# Designing a minibinder against a halobacterial restriction endonuclease

How can a small helical protein hold on to a surface where oily side chains lie beside lysines and arginines? It has to cover the nonpolar patches while leaving charged groups in contact with water or a suitable partner. Here that surface belongs to a restriction endonuclease from Halobacteria, possibly just one domain of it, and the binder is 72 residues long. All structures and binding outcomes here are computed, and none is measured.

Target sequence: MVAIEHVTRLSDRRSQTSSETFPDDTLEAIRSAVEAVSTSVFEDTAKHKEIGAFDASIAEALPRYEYEGDAAGGYNPNCKLWSHLGFNYSVDLYNADERIAIEVEKSERKNISDDLLKFQKGYRTKKGGRPKIEFGCLVVPVNYRGSDNLYQHSLTKLDFMKGILFIDDVAVIGYRDPRPD

Starting binder: TFRELYKELEKADPGEERDILRRMKEMMEEEMRKNGDKLDKKDREDMQDFFKFFLAMLADPEFAAAFKPFFF

A model of the two together, with the target as the first chain:
């Protein structure tokens, strides 16, 4: 089983007056889905393959979420939240009824900022519209490539962005990659 | 607060939007000035890029930022 080391919400780190917090039941479901992934998924260490197997295992434990798919499955149009100049932009997992997007981030820390921008874009609406994304969840390793703590980088960026985020809340789940350093 | 300005922006008439966006930009610049030294160089560069896309997205709700940087 994958070890979960940390779970937090931005709203829990700030004495904010925001009325909305990431729903407890959904956050527990996501945490449990990540924990339920077999550590054997990481035994195939081919760099490009680990993305599909880990994400797919999480999605299997979250049947209420649409999953963008893996290399073998193609794209899920229900995860395509907008398009621009012929490009489709998507999130890894999405529930339209809850308005919750999940990004499973397993790469360079700069991509955390891109994920947060996706959440903010999903919240942005015209007058009279309802946000496509009201809450975002980041799933990140504490030990990316042995030493890069993407959980801590996520918190650092969220703490910096606290005064400029307008999405209702963001949750961060930090798991330990079980592979030896 | 920035979230309050965003709620005003959602409701604003076209004549009001320019001033609200200017105030939001000023708050983002203030955050970088006040707290930018708490980020290492790599994270500061990432946040500078984030701010460019974020402002473009605020100004046009139909704007779909690519994950690749736009050149500004």
């Amino acid at each position: 089983m994958v070890a979960i080391e940390h779970v937090t919400r931005l709203s829990d780190r700030r004495s904010q007056t925001s009325s909305e917090t990431f729903p407890d039941d959904t956050l527990e479901a996501i945490r449990s889905a990540v924990e339920a992934v077999s550590t054997s998924v990481f035994e195939d260490t081919a760099k490009h393959k680990e993305i599909g197997a880990f994400d797919a295992s999480i999605a299997e434990a979250l049947p209420r979420y649409e999953y963008e798919g893996d290399a073998a499955g193609g794209y899920n149009p229900n995860c395509k939240l907008w398009s621009h100049l012929g490009f489709n932009y998507s999130v890894d997992l999405y529930n339209a009824d809850e308005r919750i997007a999940i990004e499973v981030e397993k790469s360079e820390r700069k991509n955390i900022s891109d994920d947060l921008l996706k959440f903010q874009k999903g919240y942005r609406t015209k007058k009279g519209g309802r946000p496509k994304i009201e809450f975002g969840c980041l799933v990140v390793p504490v030990n990316y490539r042995g030493s890069d703590n993407l959980y801590q980088h996520s918190l650092t960026k969220l703490d910096f962005m606290k005064g400029i985020l307008f999405i209702d809340d963001v949750a961060v789940i930090g798991y330990r990659d079980p592979r030896p350093d | 607060t920035f979230r309050e300005l965003y709620k005003e922006l959602e409701k604003a008439d076209p004549g009001e939007e320019r001033d609200i966006l200017r105030r939001m930009k000023e708050m983002m610049e203030e955050e970088m000035r006040k707290n930018g030294d708490k980020l290492d160089k790599k994270d500061r560069e990432d946040m500078q890029d984030f701010f460019k896309f974020f402002l473009a997205m605020l100004a046009d709700p139909e704007f779909a930022a690519a994950f690749k940087p736009f050149f500004f």

Each round makes replacements in the binder and compares the result with the working design, the best so far.

## The start of the binder's third helix

Q: Round 1 swaps an acid for its amide. What does D43N do?

A: It is predicted to be severely damaging. Binder Asp43 forms salt bridges with target Arg109 and Lys157, whereas the variant has no reliably placed complex. Asparagine keeps the shape but drops the charge, suggesting that the starting design depends on this attraction.

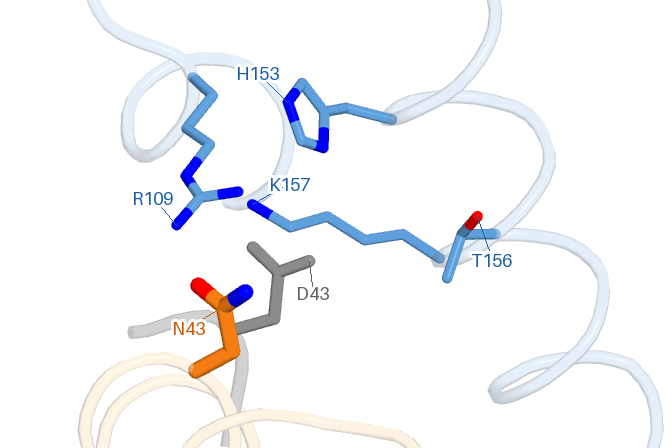
D43N laid onto the earlier design's pose near target Arg109, His153, Thr156 and Lys157, with the old side chain gray, the new one orange and target residues blue. Here and below, any dashes link polar atoms that lie close in one sampled model; the discussion ignores those that don't recur across predictions.

Q: How does Y6H/D43S fare in round 2?

A: Computed binding goes down sharply, and the pose is again uncertain. Serine cannot reproduce the salt bridges of binder Asp43. Histidine replaces binder Tyr6, which lies against target Tyr123, Arg124 and Phe166 and hydrogen-bonds to the backbone of Tyr123 and Thr125. Either replacement could be responsible.

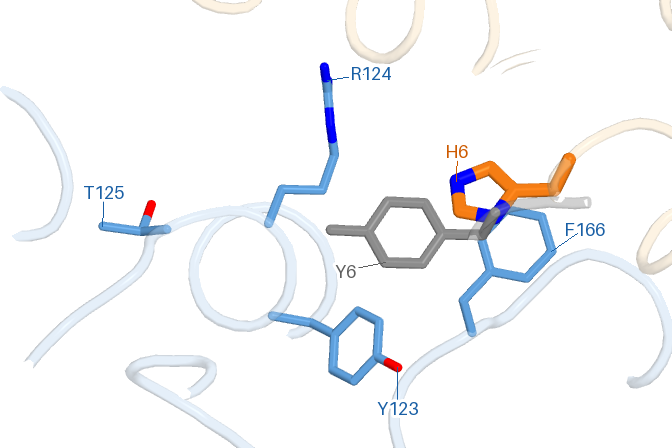
Y6H beside target Tyr123, Arg124, Thr125 and Phe166.

Q: What happens with D43T alone in round 3?

A: This is a much poorer predicted binder, with no dependable pose. Threonine offers a hydroxyl but no charge to pair with target Arg109 and Lys157. The starting design remains the working design.

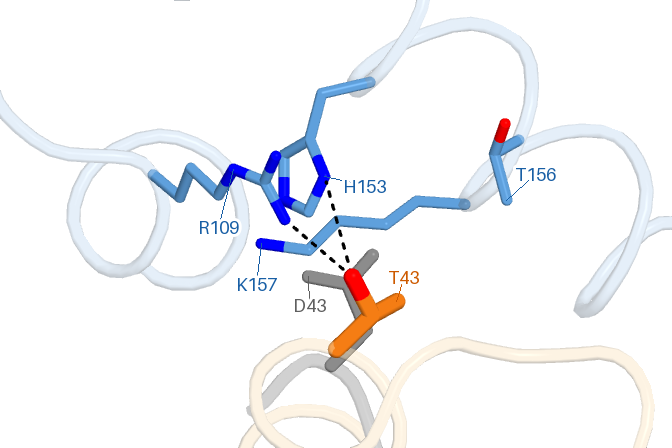
D43T beside target Arg109, His153, Thr156 and Lys157.

## The second and third helices

Q: Round 4 introduces E31H in the second helix. What follows?

A: The replacement is predicted to strengthen binding and enters the working design. Binder Glu31 only grazes target Phe160, Gly163 and Ile164. His31 rests against Phe160 and Ile164 and hydrogen-bonds to the Phe160 backbone. A polar ring plausibly suits this spot because it covers nonpolar surface while satisfying a backbone group.

Elsewhere, binder Asp43 gains a hydrogen bond to target His153 and binder Met47 reaches target Lys157, while binder Met28 leaves target Ile164.

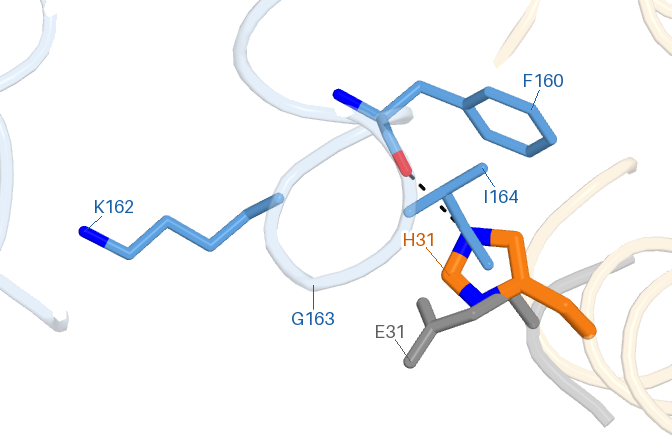
E31H beside target Phe160, Lys162, Gly163 and Ile164.

Q: What does lengthening a third-helix acid with D46E do in round 5?

A: It is computed to be unfavorable. Like binder Asp46, Glu46 touches target Lys110 and forms a salt bridge with Lys157, and it adds hydrogen bonds to Ser113. However, binder Asp43 loses its hydrogen bond to target His153 and its packing against Lys157. The longer side chain may gain contacts at its neighbor's expense.

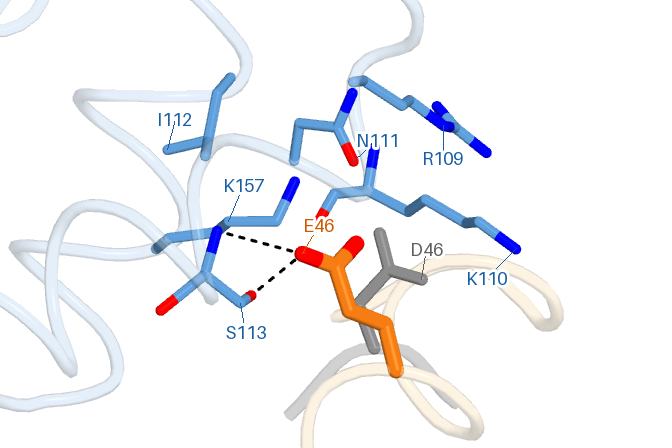
D46E beside target Arg109, Lys110, Asn111, Ile112, Ser113 and Lys157.

## The binder's loops

Q: Round 6 combines L39H/E62D. How does the pair perform?

A: It is predicted to weaken binding greatly, leaving no trustworthy pose. Binder Leu39 sits against target Phe160, while binder Glu62 by now only brushes target Trp82. Losing leucine's nonpolar contact is a plausible cause, but neither replacement is tested alone.

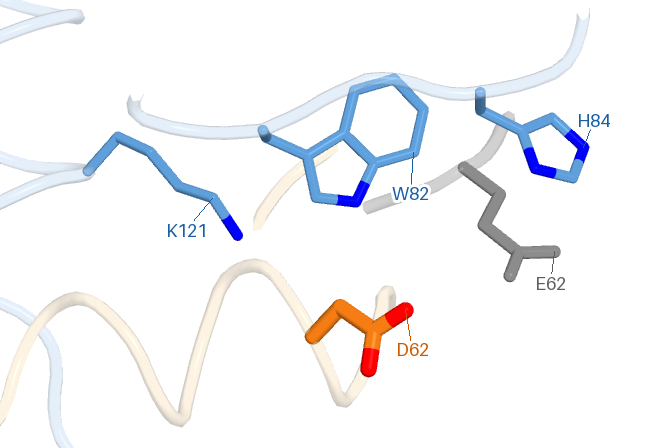
E62D laid onto the earlier design's pose near target Trp82, His84 and Lys121.

## The first helix and other contact points

Q: In round 7, what is the effect of a larger ring, Y6W?

A: Computed binding goes down. In the working design, binder Tyr6 contacts target Tyr123, Arg124 and Phe166. Trp6 keeps the aromatic partners but loses Arg124, so its shape may fit less well. A salt bridge also appears between binder Asp49 and target Lys110.

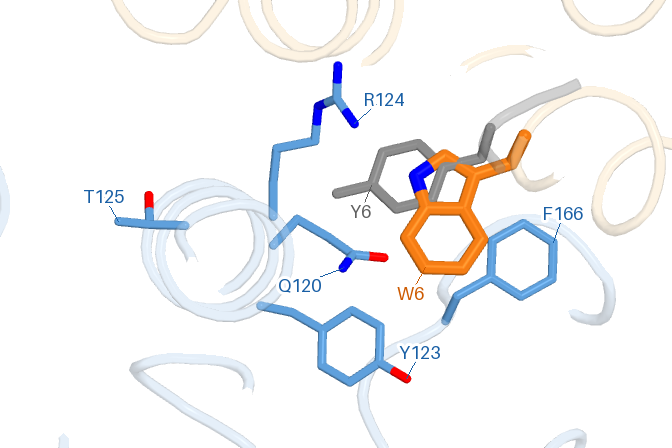
Y6W beside target Gln120, Tyr123, Arg124, Thr125 and Phe166.

Q: What about Y6F/K68T in round 8?

A: The variant is a poorer predicted binder. Binder Phe6 retains target Arg124 and Phe166 but loses Tyr123. Binder loop position 68 has no lasting target contact as either lysine or threonine. The missing tyrosine hydroxyl may matter, although its effect is not isolated.

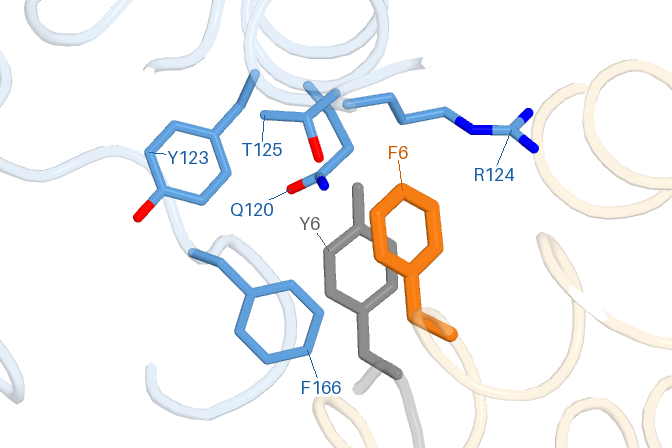
Y6F beside target Gln120, Tyr123, Arg124, Thr125 and Phe166.

Q: Round 9 tries F2Y/A66G. What results?

A: The pair is predicted to be damaging. Binder Tyr2 touches target Ile164 and Phe166 just as Phe2 does, while Gly66 gives up the contact of binder Ala66 with target Phe87. The cost could come from a hydroxyl near oily surface, the lost methyl group or a more flexible loop.

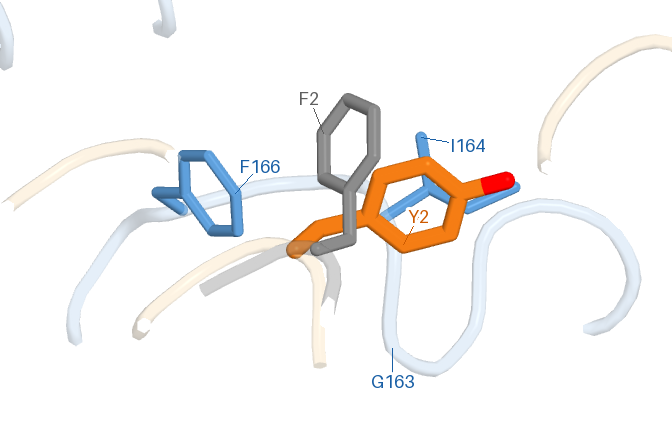
F2Y beside target Gly163, Ile164 and Phe166.

Q: How does Y6R/M57I compare in round 10?

A: It is computed to be strongly unfavorable. Of tyrosine's target partners, binder Arg6 keeps only Phe166. In the third helix, Ile57 keeps Met57's contact with target Lys121 but trades Leu117 for Arg124. Binder Arg3 also leaves target Phe166 and binder Phe54 leaves target Leu117, while binder Asp49 pairs with target Lys110. Charge repulsion near target Arg124 and disrupted packing are both possible explanations.

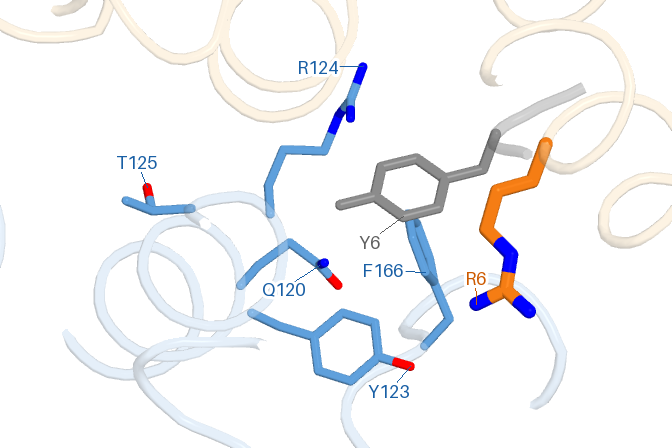
Y6R beside target Gln120, Tyr123, Arg124, Thr125 and Phe166.

## Around target Phe160 and Lys157

Q: Round 11 makes a second-helix position polar with M32Q. What happens?

A: Computed binding goes down steeply. Binder Met32 lies against target Phe160, which Gln32 hardly reaches. Binder Asp43 also loses its hydrogen bond to target His153, though binder Glu10 gains a salt bridge to target Lys126. The side chains are similar in length, so methionine's nonpolar character is probably what counts.

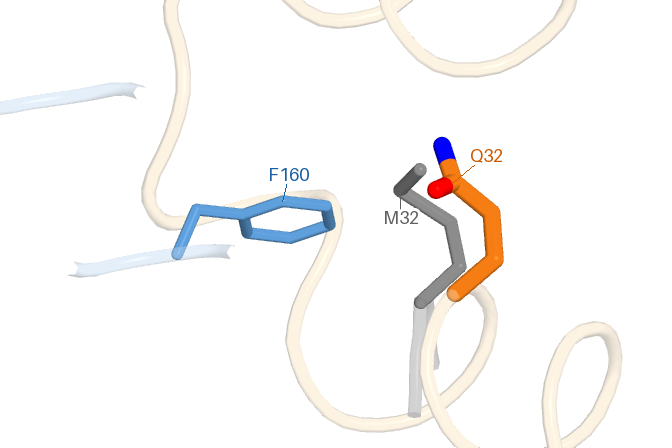
M32Q beside target Phe160.

Q: What do the amides of D43Q/E62N do in round 12?

A: They are predicted to weaken binding substantially. Binder Gln43 merely skims target His153 and Thr156, giving up aspartate's salt bridges and hydrogen bond, and binder Lys42 loses target Arg109. Binder position 62 stays marginal, shifting from target Trp82 to Lys121, and binder Glu10 pairs with target Lys126. The losses around position 43 seem the likelier cause, though the replacements come together.

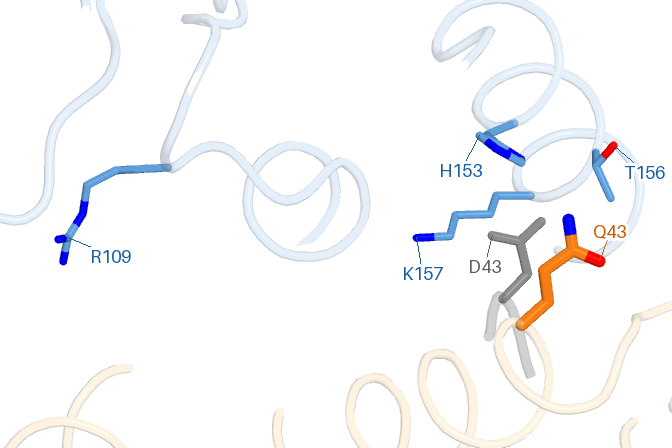
D43Q beside target Arg109, His153, Thr156 and Lys157.

## The binder's aromatic side chains

Q: Round 13 removes one hydroxyl and adds another with Y6F/F50Y. What is the outcome?

A: This is a poorer predicted binder. Binder Phe6 keeps target Tyr123, Arg124 and Phe166 this time, and binder Tyr50 keeps Phe50's contacts with target Leu116, Leu117 and Met161. Binder Glu10 gains target Lys126, and binder Glu62 makes a backbone hydrogen bond with target Trp82. These contacts do not explain the decline, although a hydroxyl among oily residues could be costly.

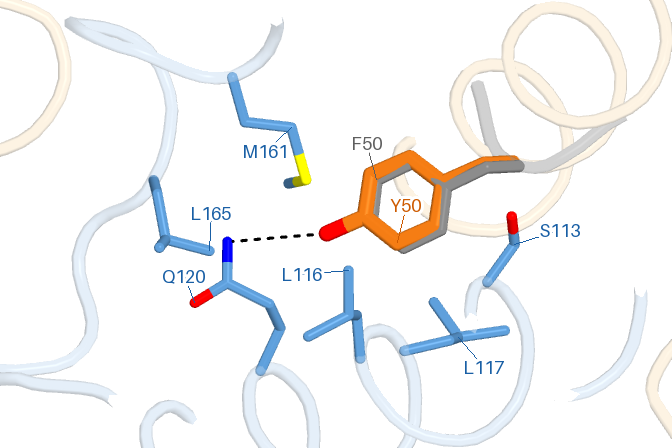
F50Y beside target Ser113, Leu116, Leu117, Gln120, Met161 and Leu165.

Q: Round 14 replaces adjacent third-helix rings with F53G/F54L. How does it fare?

A: The pair is predicted to be advantageous and joins E31H in the working design. Binder position 53 scarcely meets target Leu117 before or after. Binder Leu54 keeps Phe54's contacts with target Leu117 and Gln120 and exchanges Ile164 for Phe166. Hydrogen bonds form from binder Lys7 to target Tyr123 and from binder Glu62 to target His84. Less bulk may let the helix settle more comfortably, but neither replacement can be credited alone.

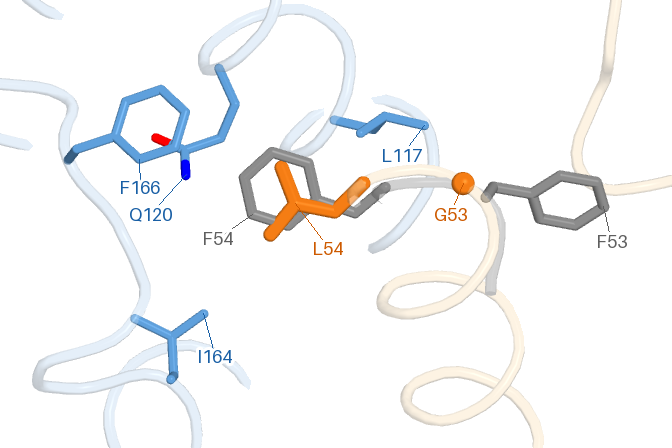
F53G/F54L beside target Leu117, Gln120, Ile164 and Phe166.

## Facing target Arg109

Q: What does removing a positive charge with K42Q do in round 15?

A: It is predicted to be tolerated, with essentially no change, and is not carried forward. Binder Gln42 leans on target Arg109 as Lys42 does, although binder Asp43 stops packing against that arginine. The contact at position 42 apparently does not need a charge.

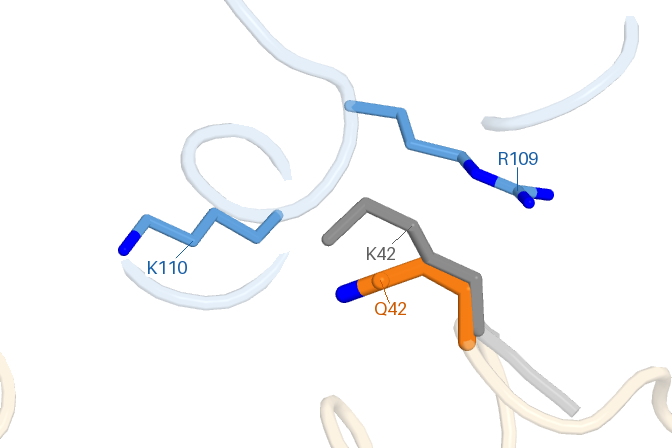
K42Q beside target Arg109 and Lys110.

Q: What happens when round 16 combines K42Q/D43T?

A: Computed binding stays about level, and the working design is unchanged. Binder Gln42 still touches target Arg109. Binder Thr43 keeps contact with target Lys157 but loses the salt bridges and the hydrogen bond to His153.

D43T is severely damaging in the round 3 prediction, so the need for aspartate depends on context. The replacements adopted since may hold the pose without it, or removing the neighboring lysine's positive charge may offset the lost negative one.

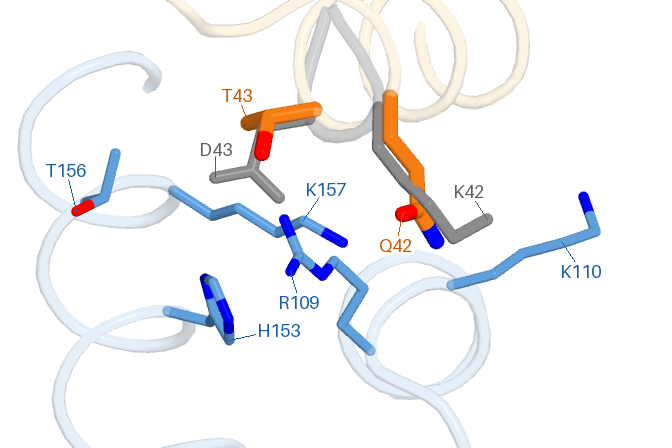
K42Q/D43T beside target Arg109, Lys110, His153, Thr156 and Lys157.

## What this target wants

The best design overall is the round 14 variant, carrying E31H/F53G/F54L. It is a far better predicted binder than the start, and its interface is modelled with confidence.

Final binder: TFRELYKELEKADPGEERDILRRMKEMMEEHMRKNGDKLDKKDREDMQDFFKGLLAMLADPEFAAAFKPFFF

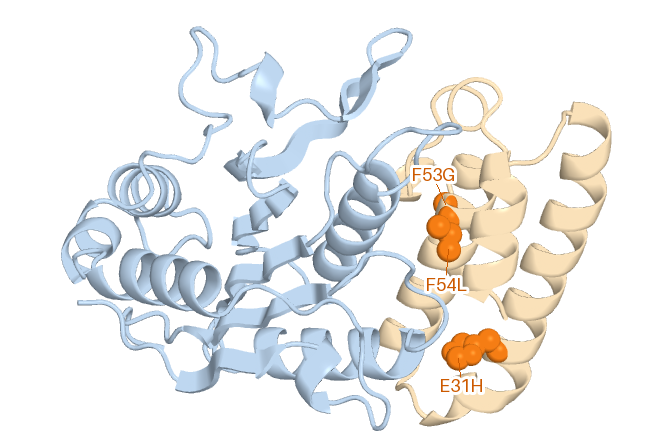
The whole final complex, with the target pale blue, the binder pale orange and side chains that differ from the start as orange spheres.

The predictions favor nonpolar cover for target Phe160, Met161 and Ile164, supplied by binder Met32, Leu39, Met47 and Phe51. Binder His31 borders that patch with both a ring and a backbone hydrogen bond. Around target Leu117, the favored binder combination is Phe50 with the smaller Gly53 and Leu54.

Near target Phe166, the predictions favor keeping binder Phe2 and Tyr6. Every variant replacing Tyr6 loses ground, though only tryptophan is tested alone. Facing target Arg109 and Lys157, they favor the short acids of binder Asp43 and Asp46, while binder position 42 accepts lysine or glutamine.

The predictions argue against glutamine at binder position 32, a longer acid at 46, and removing the charge at 43 unless the rest of the design can compensate.